The target was a Clan AA aspartic protease.

Target sequence: MILPRFIGLTPAIELIIKNPFTGRAYPERGSVVAIIDTGYEGFLLIPSDVFDTTFGELESERRELILADGRKVRSRGVFGETILEPYVVDGFIETVEGVNEFVVGAEFLESFKLELDYCTKTARLELCPQHLLY

Starting nanobody, numbered sequentially along the chain: QVQLVESGGGMVQPGGSLRLSCAASGFTISDYSMSWVRRAPGKGPEWVSTISSRRRRIDYADSVKGRFTISRDNAKNTLYLQMNSLKPEDTALYYCAKMSGRHPEGGAYWGQGTQVTVSS

This is the structural model for those sequences.
Amino acid sequence: MILPRFIGLTPAIELIIKNPFTGRAYPERGSVVAIIDTGYEGFLLIPSDVFDTTFGELESERRELILADGRKVRSRGVFGETILEPYVVDGFIETVEGVNEFVVGAEFLESFKLELDYCTKTARLELCPQHLLY
Amino acid sequence: QVQLVESGGGMVQPGGSLRLSCAASGFTISDYSMSWVRRAPGKGPEWVSTISSRRRRIDYADSVKGRFTISRDNAKNTLYLQMNSLKPEDTALYYCAKMSGRHPEGGAYWGQGTQVTVSS
Repeated sequence: MILPRFIGLTPAIELIIKNPFTGRAYPERGSVVAIIDTGYEGFLLIPSDVFDTTFGELESERRELILADGRKVRSRGVFGETILEPYVVDGFIETVEGVNEFVVGAEFLESFKLELDYCTKTARLELCPQHLLY
Repeated sequence: QVQLVESGGGMVQPGGSLRLSCAASGFTISDYSMSWVRRAPGKGPEWVSTISSRRRRIDYADSVKGRFTISRDNAKNTLYLQMNSLKPEDTALYYCAKMSGRHPEGGAYWGQGTQVTVSS
């Protein structure tokens, strides 16, 4: 059970980003705050300087993202891991020029039940039962 | 003690098929996420595919989707990569990797790789 917190009207979680091939992690201490945005279809969007520092030795893959205004941009990304205690959630971690936030999207949330209560500004993130299998 | 031994590489013509194997020892393959990674000449490591330990989630790089299939045989403690419709750009040294998970230090374990060459 993870309890996201609201930053204003935006739910957010704390996580650690890891290059599974080198073991390099970001941040070096503690965690980063990543906003939850179900309108972002991808897994995890991060700032470019963090991406280059954490994953720079890996060959990146470009993917197309469609923004809310219909404009297409190209991301660059790699497969990586996130630590969302007690879970490890892996997927495609990507960046786009000009991004200054950490954004969790639908591909990340695919394994979770997300409950949002804007009346009380509370949220719950719970791993789906079928993803508890060994 | 962890060991990963890749095999099944070779030379094949474009459009051909190969099946790579990765024999694992020193750990139980089903307890970890397992990946295939490749390295083409002059390039860094490129992720190909991952099969998750906690769920039957399988992910592929866009460049190989529809052509490659990752699988594992838990009884044989072996990971596979079925490669169909091979292209010259698939030419690389292919590695099997045991993913690090929550370990605070160290990266994945991987073997010495198996060479795949796709050319006329």

All structures and binding changes here came from computational prediction, and none was measured.

## Design 1: T50L+R102V

Judged against the starting nanobody, our first running best, T50L+R102V reduced predicted binding. In CDR2, leucine rested against target Phe79, as Thr50 had. In CDR3, Arg102 had formed a salt bridge with target Glu85, which valine traded for a backbone hydrogen bond to Val88 and contact with Leu127. Contacts elsewhere also disappeared, and neither mutation could be blamed alone.

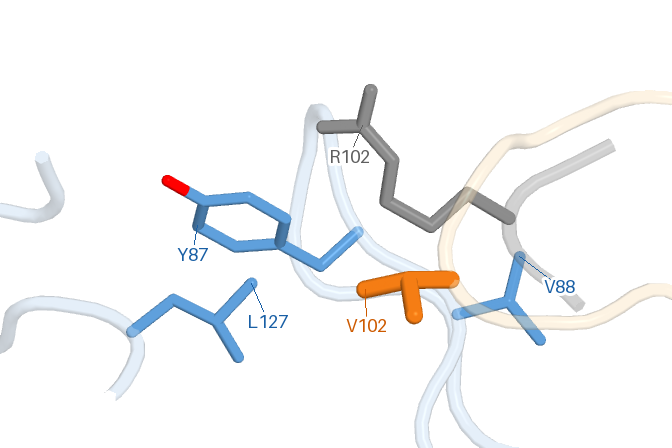
R102V near target Tyr87, Val88 and Leu127, with the old binder laid onto the new pose (old side chain gray, new orange, target residues blue). In every panel, a dashed line is a polar contact in that particular model; the description keeps to bonds found in a majority of the models.

## Design 2: R102P

Once R102P was made, the modelled grip was about as tight as the running best's. Proline gave up the salt bridge to target Glu85 and only grazed Pro86 and Val88, suggesting that the arginine side chain had contributed little overall.

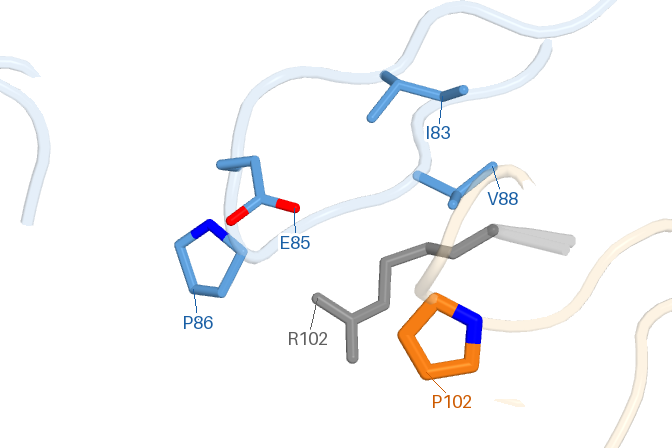
R102P beside target Ile83, Glu85, Pro86 and Val88.

## Design 3: S100A+R102P

With S100A+R102P, the binder was expected to bind less tightly. Ser100 in CDR3 had hydrogen-bonded to target Lys18 and Glu81, and alanine, lacking a hydroxyl, kept neither bond. Since the proline alone had been tolerated, the cost probably came from the alanine or from the combination.

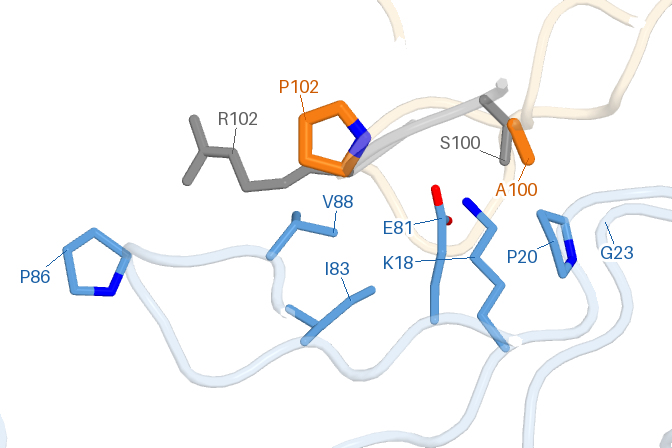
S100A+R102P with target residues including Lys18, Glu81, Ile83 and Val88.

## Design 4: R55Q+G101W

The predicted change in binding for R55Q+G101W was a large decrease. Arg55 in CDR2 had paired with target Asp90, while the backbone of Gly101 in CDR3 had bonded to target Lys18 and Glu81. The variant could not be placed reliably, so lost charge and a crowded loop were only possible explanations.

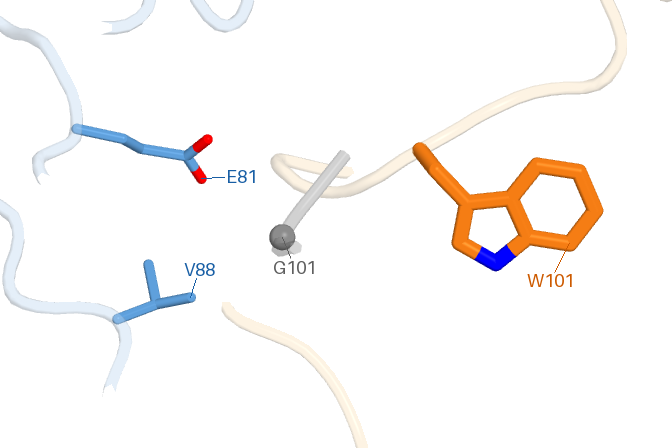
G101W near target Glu81 and Val88, with the variant laid onto the earlier pose.

## Design 5: S52R

Engineering in S52R gave the target a tighter predicted partner. Ser52 in CDR2 had made no lasting contact. Arginine reached target Phe79 and engaged Asp90 through both a salt bridge and a hydrogen bond to its backbone. A long, positive side chain apparently suited this aromatic and acidic patch, even though binder Arg55 left target His131. This became the running best.

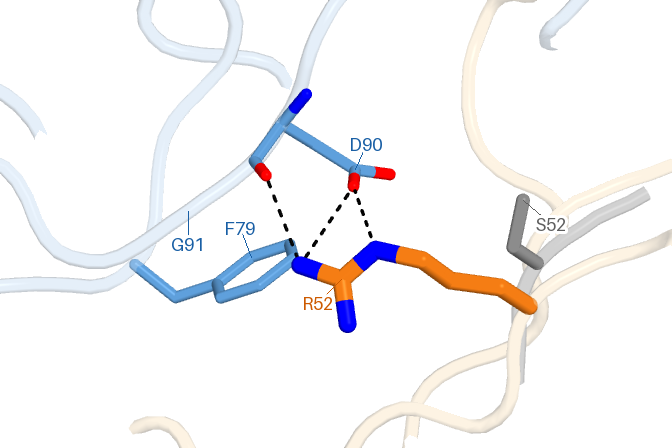
S52R with target Phe79, Asp90 and Gly91.

## Design 6: T50W+G101L

Predicted affinity for T50W+G101L went down. Locally, things looked attractive: tryptophan kept target Phe79 and added a hydrogen bond to Asp90, while leucine reached Leu133 and Tyr134. But the pose shifted, and binder Arg52, Met99 and Ser100 each lost an interaction. The added bulk seemed to buy new contacts at the expense of existing ones.

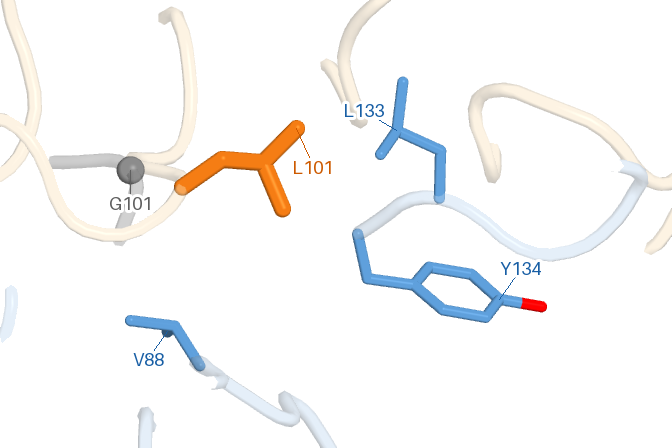
G101L with target Val88, Leu133 and Tyr134.

## Design 7: S33R

Compared with the running best, S33R left predicted binding essentially unchanged. Ser33 in CDR1 had hydrogen-bonded to target Asp90. Arginine formed salt bridges with target Glu81 and Asp90 and a hydrogen bond to Tyr134. The richer contacts did not explain the flat result, though stripping water from charged groups may have offset them. Serine stayed.

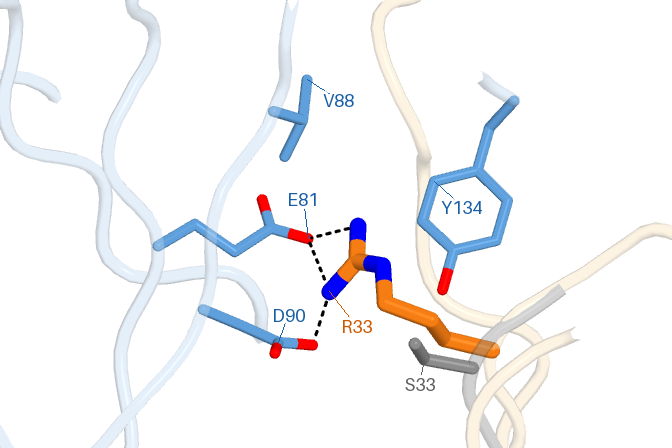
S33R among target Glu81, Val88, Asp90 and Tyr134.

## Design 8: S33I+G106E

Once S33I+G106E was in place, the modelled grip was far looser. Isoleucine lost the hydrogen bond to target Asp90, which both serine and arginine had engaged. In CDR3, Glu106 kept glycine's backbone bond to target Lys18. An unsatisfied aspartate or a less flexible loop might have been responsible.

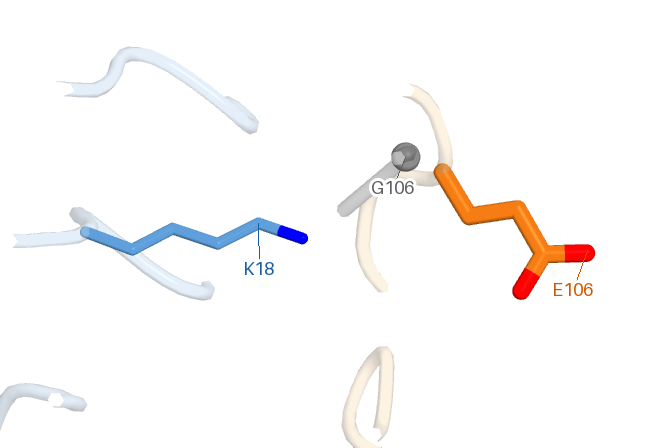
G106E beside target Lys18.

## Design 9: S100A

With S100A alone, the binder was expected to bind about as tightly as before. The hydrogen bonds to target Lys18 and Glu81 vanished again, so why the difference from design 3? Perhaps that loss required the proline too, or perhaps binder Arg52 now compensated. The running best kept serine.

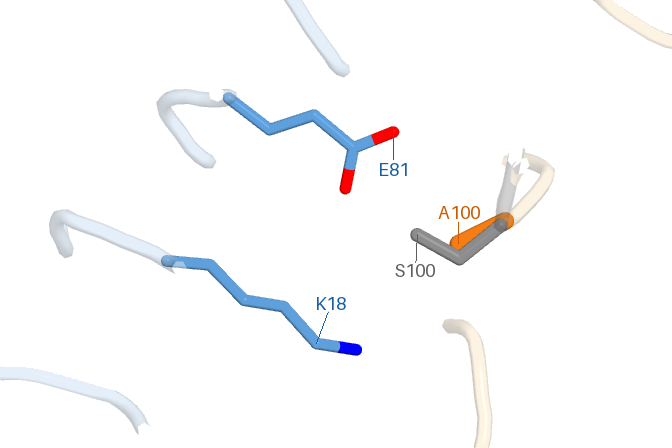
S100A with target Lys18 and Glu81.

## Design 10: R56H

For R56H, the computed change in binding was negligible. Arg56 in CDR2 had leaned on target His131, whereas histidine found no consistent partner. That contact appeared dispensable, and the mutation was not carried forward.

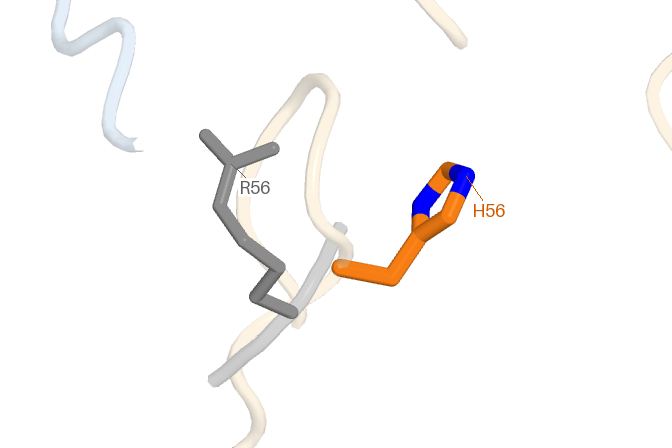
R56H, with the old binder laid onto the new pose and no target residue close enough to draw.

## Design 11: S53D+G107P

Introducing S53D+G107P made the nanobody a tighter predicted partner. Position 53 in CDR2 had no stable contact before or after. In CDR3, Gly107 had only skimmed the surface, but proline settled against target Thr22 and Gly23, and binder Pro104 gained contact with target Ile83. Proline may have steadied the loop, although its effect was not isolated. Both mutations joined the running best.

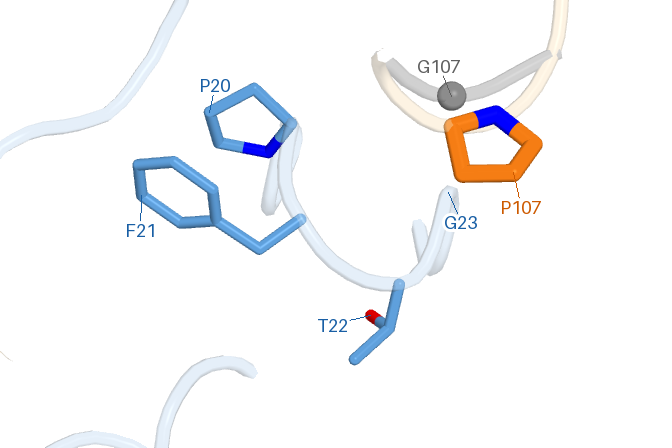
G107P beside target Pro20, Phe21, Thr22 and Gly23.

## Design 12: R52S+R54N

Predicted affinity for R52S+R54N fell. Returning to serine removed the interactions with target Phe79 and Asp90, while position 54, also in CDR2, exchanged target Tyr134 for Gln130. Design 5 pointed to the loss of Arg52 as a likely cause, though Asn54 could have contributed.

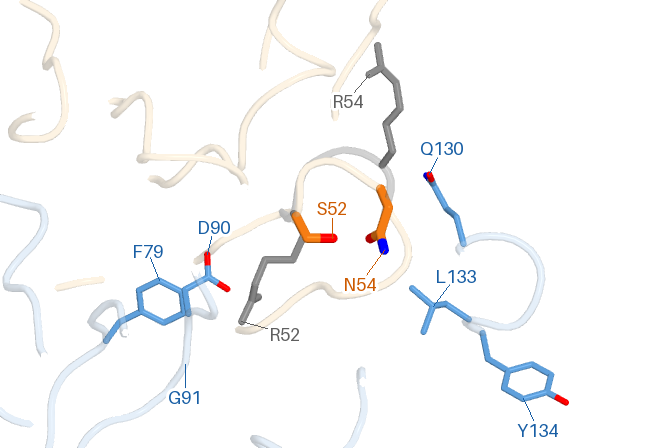
R52S+R54N with target residues including Phe79, Asp90, Gln130 and Tyr134.

## Design 13: R52E+R57F

Against the running best, R52E+R57F greatly diminished predicted binding. These CDR2 arginines had formed salt bridges with target Asp90 and Glu110, respectively. No dependable pose emerged for the variant, but removing both positive charges and putting an acid near Asp90 plausibly spoiled the electrostatic match.

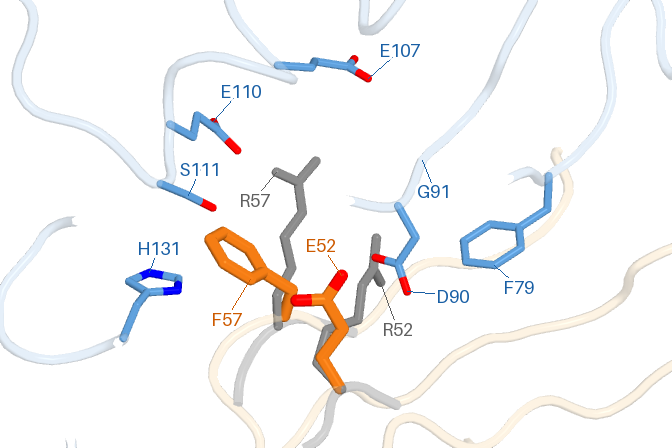
R52E+R57F near target Phe79, Asp90, Glu107 and Glu110, with the variant laid onto the earlier pose.

## Design 14: R55S+H103F

After R55S+H103F, the binder was predicted to grip more tightly. Ser55 retained only a trace of arginine's contact with target His131. In CDR3, His103 had lacked a regular partner, whereas phenylalanine lay against target Pro86 and Tyr87, whose rings suit a nonpolar aromatic group. That was a plausible source of the gain, but the mutations were only tested together. Both entered the running best.

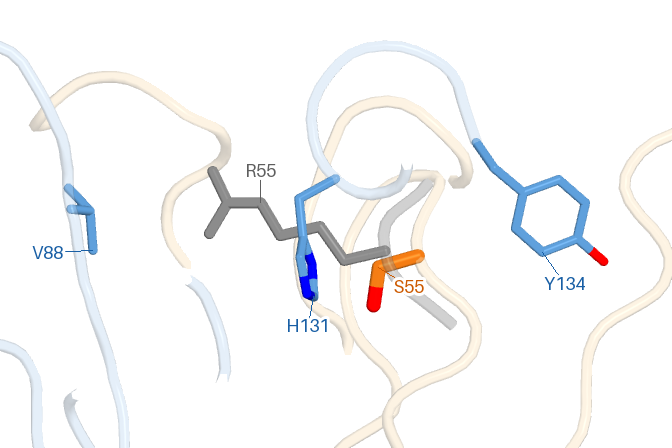
R55S with target Val88, His131 and Tyr134.

## Design 15: M99L+P107G

With M99L+P107G, weaker binding was expected. Leucine in CDR3 met the same target residues as methionine: Pro20, Phe21 and Phe79. Glycine, however, only brushed the target loop where proline had rested. Binder Arg52 also lost target Phe79, and binder Ser100 its bonds to target Glu81. New framework contacts with target Phe21 evidently did not compensate.

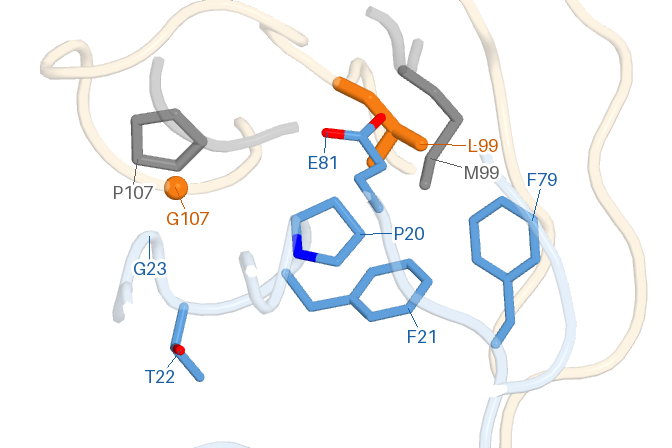
M99L+P107G with target Pro20 through Gly23, Phe79 and Glu81.

## Design 16: G101E

The computed effect of G101E was a large drop in binding. Both glycine and glutamate scarcely met target Val88, so direct contacts explained little. Elsewhere, binder Phe103 gained contacts while Arg54, Met99 and Ser100 lost some. The loop may have needed glycine's small size and backbone freedom, or the new charge may have been unwelcome near target Glu81.

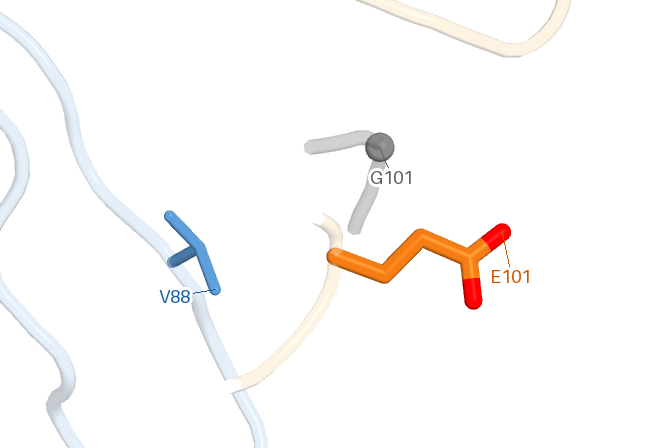
G101E beside target Val88.

## Design 17: S100P+F103L

Building in S100P+F103L left the target with a looser predicted partner. Proline, with neither a hydroxyl nor a backbone NH, lost the bonds to target Glu81 and touched Pro20 instead. Leucine met target Ile16 and Ile83 rather than Pro86 and Tyr87. The disturbance seemed to reach CDR2, where Arg52 lost some of its contact with target Asp90, and binder Arg57 its salt bridge.

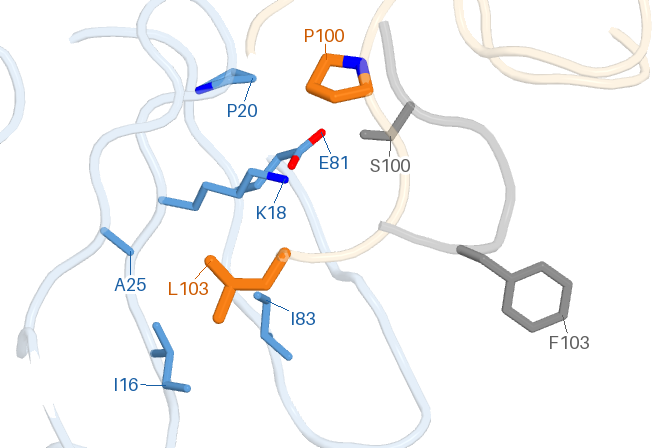
S100P+F103L near target Ile16, Pro20, Glu81 and Ile83, with the old binder laid onto the new pose.

## Design 18: M99F+S100Y

Predicted affinity for M99F+S100Y fell sharply. Phenylalanine kept target Pro20 and Phe79 but lost Phe21, and tyrosine pressed against target Glu81 without serine's hydrogen bonds. Binder Arg52, Arg54 and Arg102 also lost interactions. Two adjacent rings were probably too bulky for this stretch of CDR3.

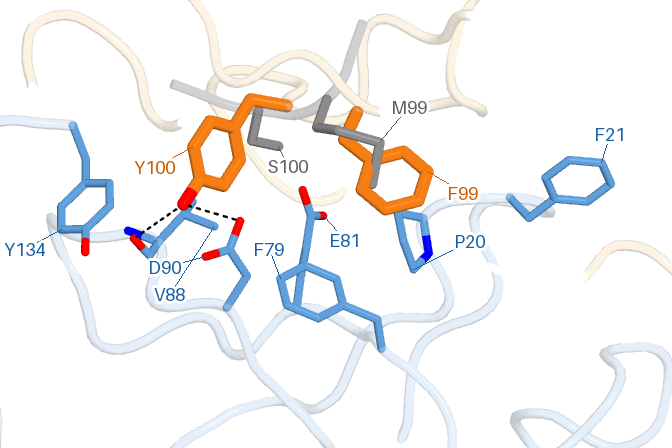
M99F+S100Y with target residues including Pro20, Phe21, Phe79 and Glu81.

## What the predictions favored

The overall best was design 14, which carried S52R+S53D+R55S+H103F+G107P and was predicted to bind far better than the start, with a confidently modelled interface.

Final sequence: QVQLVESGGGMVQPGGSLRLSCAASGFTISDYSMSWVRRAPGKGPEWVSTIRDRSRRIDYADSVKGRFTISRDNAKNTLYLQMNSLKPEDTALYYCAKMSGRFPEGPAYWGQGTQVTVSS

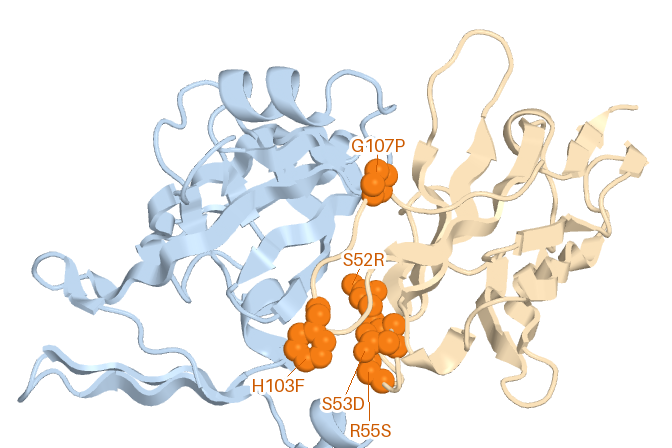
The whole final complex, with the target pale blue, the binder pale orange and side chains that differ from the start as orange spheres.

So what did this target want? First, the predictions favored positive charge in particular places. The clearest case was binder Arg52, reaching target Phe79 and Asp90. Binder Arg57 paired with target Glu110, and a polar residue at 33 also engaged target Asp90. Arginine offered no clear advantage at binder positions 33, 56 or 102.

Second, they favored nonpolar contacts from CDR3: Met99 against target Pro20, Phe21 and Phe79, Phe103 against target Pro86 and Tyr87, and Pro107 against target Thr22 and Gly23. The evidence for each came from paired mutations. The framework, never varied here, added Val37 and Trp110 against target Phe21, and Trp47 against target Phe79.

Finally, they favored keeping the binder small at positions 100 and 101, with serine or alanine at the first and glycine at the second. Glutamate at 101 was the clearest thing to avoid. Designs with an acid at 52, isoleucine at 33, larger residues at 50 or rings at both 99 and 100 also fared worse, though none of those changes was isolated. Across the series, new contacts tended to help predicted binding when they left the core of the interface in place.